Researcher: The target is a ChrR-like cupin domain-containing protein from unclassified Candidatus Rokubacteria, possibly just one domain of it. The binder is a nanobody, numbered sequentially along its chain.

Target: MTDTPPSLFVDVAGRPWQERRPGIHWKVLWEEGDRRAVLMRYAPGAAIPRHRHLGDEQIFVLEGSVTDDTGTCTRGNYARRPPGCVHAVVSPGGALVLAIMTGGTEPVETVARDARHR

Starting nanobody: QVQLVESGGGLVQAGGSLRLSCTASGRTLSDYAMAWFRQAPGKERDRVSAIGFTGSDTWYHDSVKGRFTISRDNAKNTVYLQMNSLKPEDTAVYYCAANELGFTASESNYKYWGQGTQVTVSS

Where does it sit?

Modeller: Mainly on strands carrying target Q18 to R21, W26, V28, E31 and R36. All structures and binding changes here are computed, not measured in the lab. Each variant is compared with the template, the best design so far. Mutations name binder residues, and their contact partners are the target's.

Researcher: In CDR2, T54 hydrogen-bonds to E19 and rests against E19 and R21. In CDR3, L101 lies on V28 and E31, with a backbone bond to W26. What would you expect from T54D/L101S?

Modeller: Weaker binding, likely, with no reliable placement. Aspartate may repel target E19, and serine covers less surface than leucine.

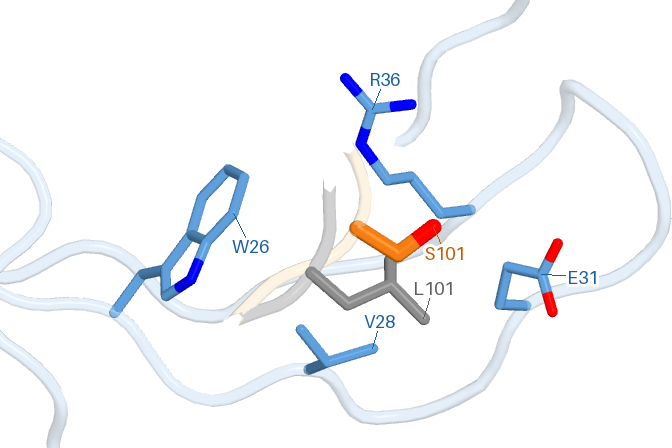
L101S overlaid on the template's pose near target W26, V28, E31 and R36, with old side chains gray, new ones orange and target residues blue. Only one of the repeated predictions is pictured each time, with dashes for its possible hydrogen bonds; the text goes by what most predictions agree on, which may be fewer bonds.

Researcher: G102 only grazes Q18. What impact does L101N/G102N have?

Modeller: Predicted binding strength increases, making this the template. N101 keeps the backbone bond to W26 and hydrogen-bonds to E31 and R36. N102 bonds to Q18 and E31 and lies on V28. Amides both donate and accept hydrogen bonds, which probably suits this mixed-charge patch, although binder E100 loses its salt bridge to R36.

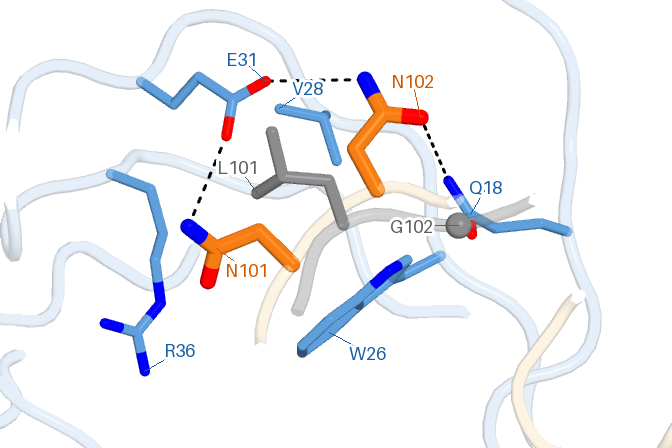
L101N/G102N with target Q18, W26, V28, E31 and R36.

Researcher: In CDR1, R27 brushes L54 and E106, and T28 rests on P107. Does R27Y/T28Q/T54H compromise recognition?

Modeller: Yes, severely, in the prediction, and no dependable pose emerges. Histidine may be too bulky for threonine's place beside target E19 and R21.

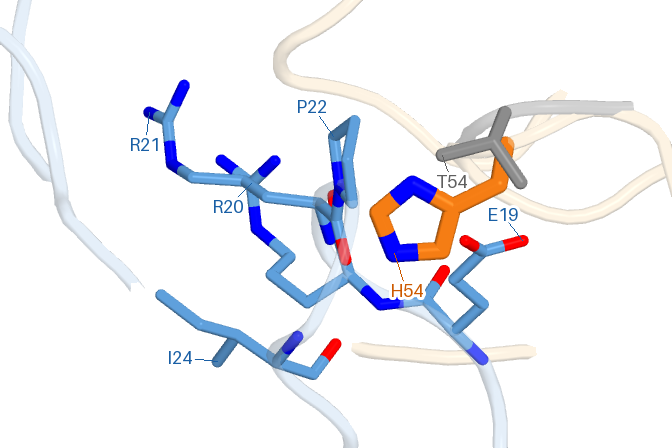
T54H overlaid on the template's pose near target E19, R21 and P22.

Researcher: F53 in CDR2 lies against R20 and W26, while N99 in CDR3 hardly reaches E31. Does F53Q/N99H favour binding or disfavour it?

Modeller: It strongly disfavours predicted binding, leaving the placement uncertain. Glutamine may be a poor substitute for a flat ring against arginine and tryptophan.

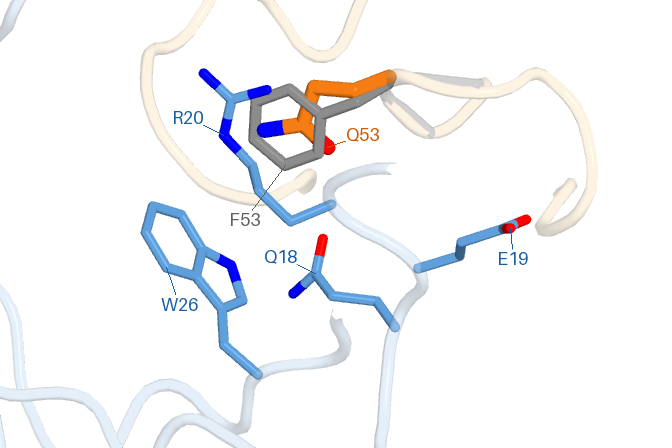
F53Q overlaid on the template's pose near target R20 and W26.

Researcher: D31 in CDR1 forms salt bridges with R20 and R21. Is D31F/F53W/T54D predicted to strengthen or weaken binding?

Modeller: To weaken it greatly, with no convincing pose. It removes that charge pairing, enlarges the ring by target W26 and puts an acid by target E19. Any could contribute.

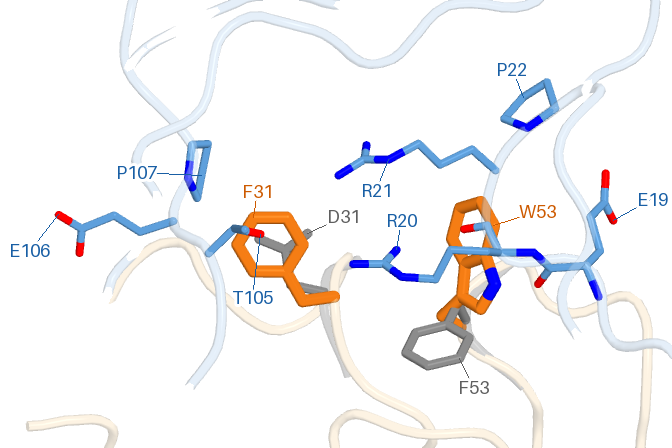
D31F/F53W overlaid on the template's pose near target E19, R20 and R21.

Researcher: D57 in CDR2 touches Q18 and bonds to the E19 backbone, while E100 now just skims W26. What would you expect from D57R/E100D?

Modeller: Much weaker binding, probably, with the pose unresolved. Long, positive arginine may be unable to replace aspartate's backbone bond.

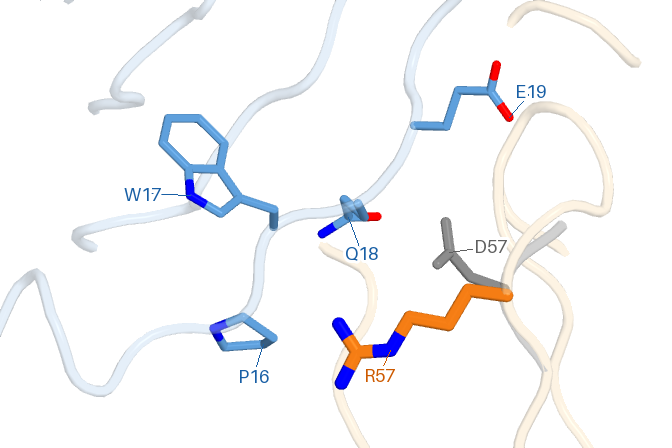
D57R overlaid on the template's pose near target Q18 and E19.

Researcher: What impact does D31S/D57G have, at the positions facing R20, R21 and the E19 backbone?

Modeller: Predicted binding drops sharply, and no pose is trustworthy. Both carboxylates go, with little to replace them.

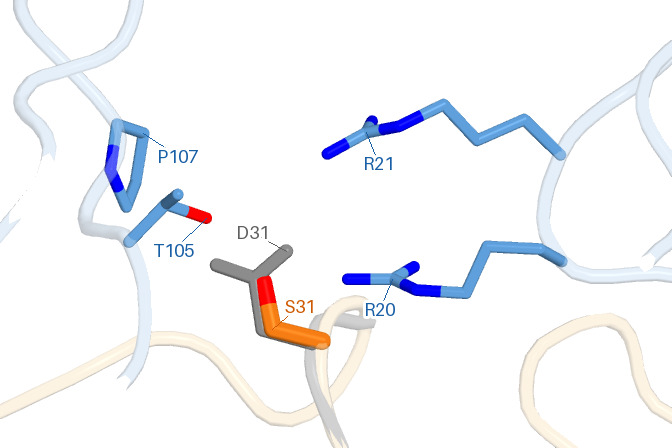
D31S overlaid on the template's pose near target R20 and R21.

Researcher: Does D31Y/T54S, changing the residues beside E19, R20 and R21, compromise recognition?

Modeller: Yes, heavily, as modelled, with no settled placement. Serine keeps the hydroxyl but lacks threonine's methyl, and tyrosine cannot form salt bridges. Either loss might matter.

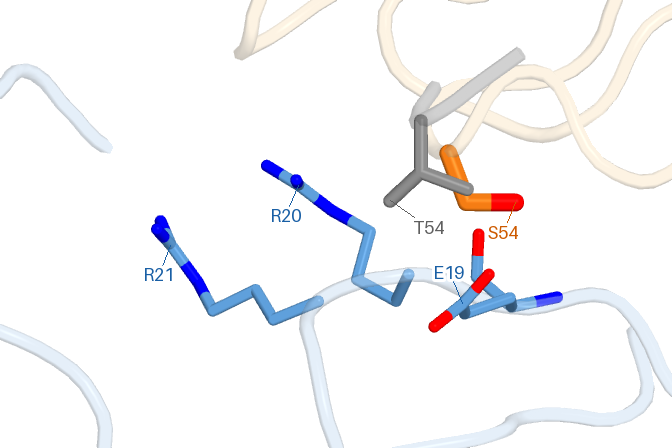
T54S overlaid on the template's pose near target E19, R20 and R21.

Researcher: F103 in CDR3 leans on Q18. Does D31F/N99V/F103W favour binding?

Modeller: It is predicted to disfavour it strongly, without a reliable pose. The salt bridges go again and tryptophan may crowd target Q18, but the effects cannot be separated.

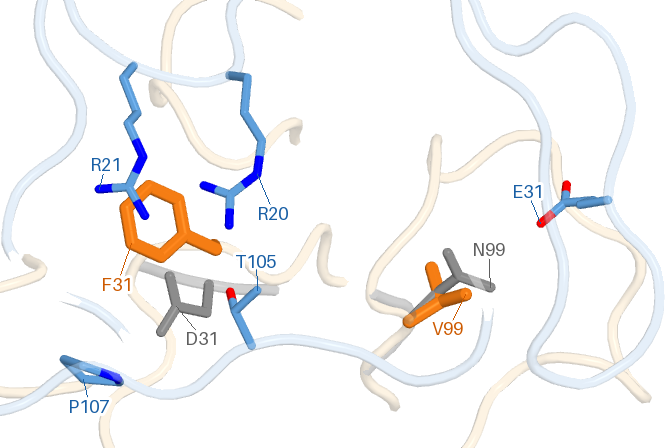
D31F/N99V overlaid on the template's pose near target R20, R21 and E31.

Researcher: N101 bonds to E31 and R36. Is T54S/N101L predicted to strengthen or weaken binding?

Modeller: To weaken it greatly, leaving the pose in doubt. Leucine cannot make those side-chain bonds. The starting design accommodated it, though, so T54S may share responsibility.

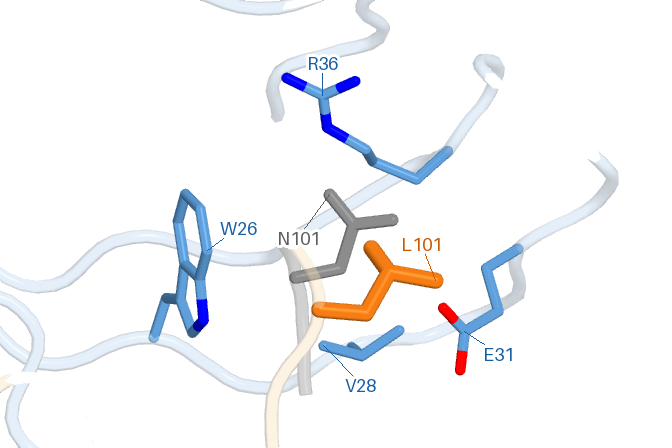
N101L overlaid on the template's pose near target V28, E31 and R36.

Researcher: What would you expect from R27K/N101T/F103H, at the positions by L54, R36 and Q18?

Modeller: Far weaker binding, likely, with no credible placement. Threonine may be too short to span target E31 and R36, though it isn't tested alone.

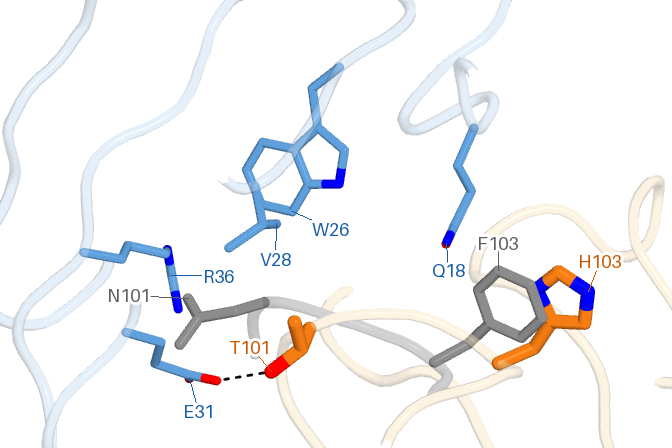
N101T/F103H with target Q18, E31 and R36.

Researcher: What impact does R27K/F53W have, given R27's light contact and F53's seat on R20 and W26?

Modeller: Computed binding falls steeply, and the pose is uncertain. Both swaps look conservative, but the larger ring may not fit that seat.

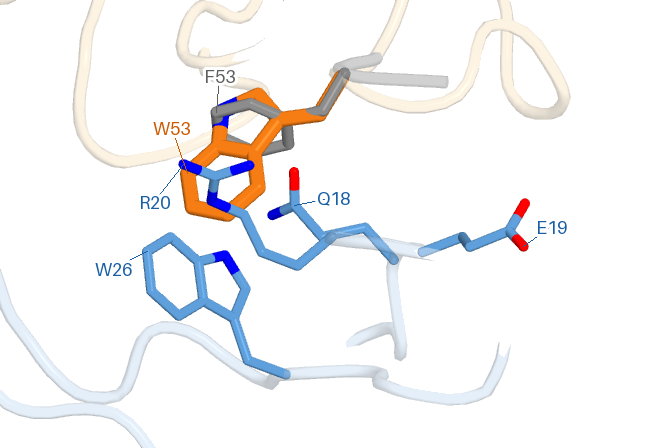
F53W overlaid on the template's pose near target R20 and W26.

Researcher: N109 in CDR3 rests against E31. Does T54V/D57N/N109D compromise recognition?

Modeller: Yes, markedly, by the prediction, with no firm pose. Valine lacks the hydroxyl that bonds to target E19, and D109 may repel target E31. The template stays as it is.

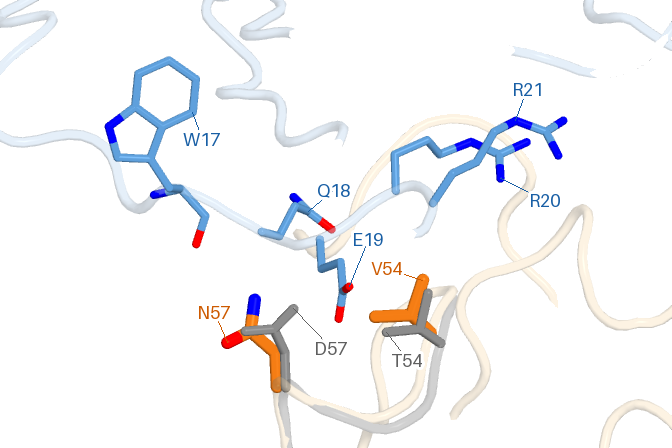
T54V/D57N overlaid on the template's pose near target Q18, E19 and R21.

Researcher: Does D31W/E100D/F103L favour binding? The old residues pair with R20 and R21, skim W26 and lean on Q18, respectively.

Modeller: It favours predicted binding and becomes the template. W31 gives up the salt bridges but nestles against I48, H51 and T105 to P107, hydrogen-bonding to T105 and, through its backbone, to R20. D100 also bonds to T105, and L103 makes a backbone bond to Q18. Binder R27 now reaches P107, while N101 loses its bond to W26.

Tryptophan's broad ring and NH plausibly engage this patch in a way phenylalanine or tyrosine could not, but those came with different companions, and no mutation here is isolated. E100D's earlier showing may reflect its partner, D57R.

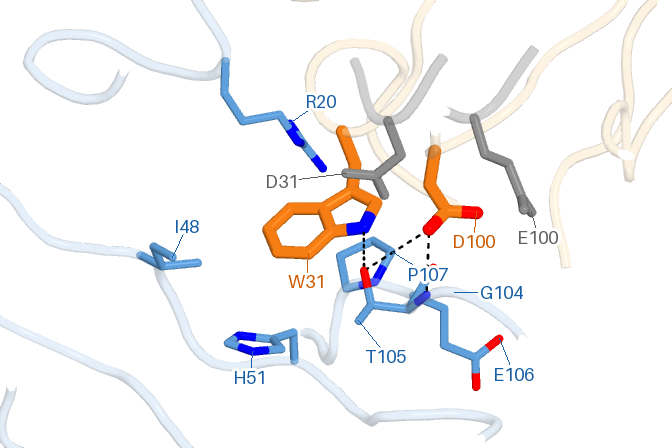
D31W/E100D with target R20, I48, H51 and G104 to P107.

Researcher: N101 still bonds to E31 and R36, and N109 now bonds to E31 and the G33 backbone. Is N101Y/N109R predicted to strengthen or weaken binding?

Modeller: To weaken it. Y101 contacts D34 and R36, and R109 keeps the G33 bond, but neither bonds to E31. Binder N102 also loses its bond to Q18, and binder K111 its bond to the G103 backbone. Those losses probably outweigh the gains.

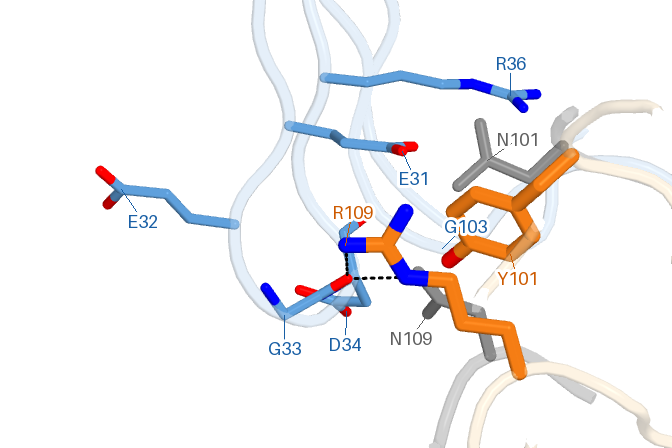
N101Y/N109R with target E31, G33, D34 and R36.

Researcher: Binder S106 in CDR3 grazes E31 and G33. What would you expect from N101R/S106E?

Modeller: Stronger binding, probably, so it becomes the template. R101 lies along D34, R36 and G103 and bonds to the D34 and G103 backbones. Its reach and hydrogen-bond donors seem to offset the like charge of target R36. Binder K111 trades its G103 bond for a salt bridge with target E106. The binder's own E106 makes only glancing contact, so the contacts leave its contribution unclear.

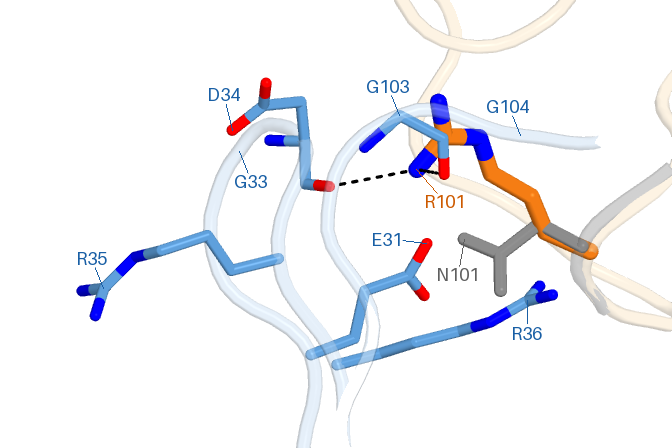
N101R with target D34, R36 and G103.

Researcher: N102 bonds to Q18 and lies on V28, and binder E106 skims E31 to G33. What impact does N102Q/E106H have?

Modeller: Predicted binding strength decreases sharply. Q102 stays on V28 but bonds to E31 instead of Q18, and H106 has no lasting contact. Binder R27 loses its salt bridge to target E106, and D100 no longer packs against T105. The longer amide may shift the binder, though the histidine could also matter.

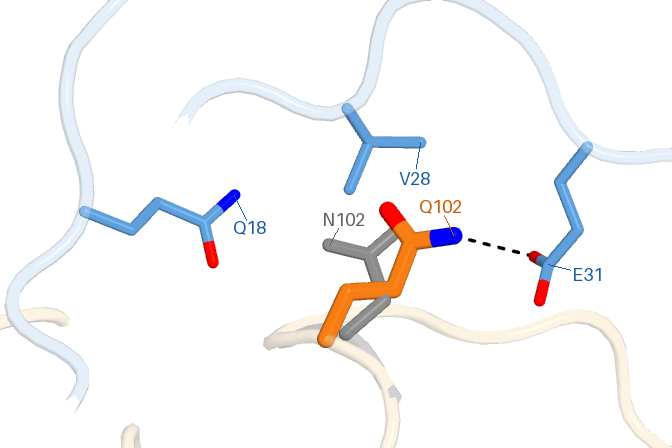
N102Q with target Q18, V28 and E31.

Researcher: Which design is best overall?

Modeller: The one carrying D31W/E100D/L101R/G102N/F103L/S106E relative to the start. It is predicted to bind far better, with a confidently modelled interface.

Final nanobody: QVQLVESGGGLVQAGGSLRLSCTASGRTLSWYAMAWFRQAPGKERDRVSAIGFTGSDTWYHDSVKGRFTISRDNAKNTVYLQMNSLKPEDTAVYYCAANDRNLTAEESNYKYWGQGTQVTVSS

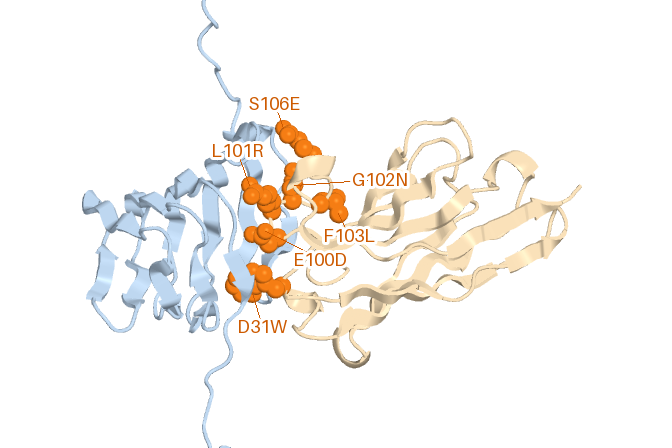
The final complex, with the target pale blue, the binder pale orange and side chains that differ from the start as orange spheres.

Researcher: What does this target want from a binder?

Modeller: The predictions favour keeping CDR2 intact: phenylalanine at 53 against target R20 and W26, and short polar T54, S56 and D57 bonding to target E19. In CDR1, they favour tryptophan at 31 on the target's I48, H51 and T105 to P107 patch, with R27 pairing with target E106.

In CDR3, they favour aspartate at 100 for target T105, arginine at 101 to reach the target's D34 and G103 backbones, and asparagine at 102 for target Q18. Binder L103 bonds to Q18 through its backbone, N109 holds target E31 and G33, and K111 pairs with target E106.

They argue against resizing 53, replacing 54 or 57, lengthening 102 or giving 109 a charge. Since every variant combines mutations, these preferences remain inferences.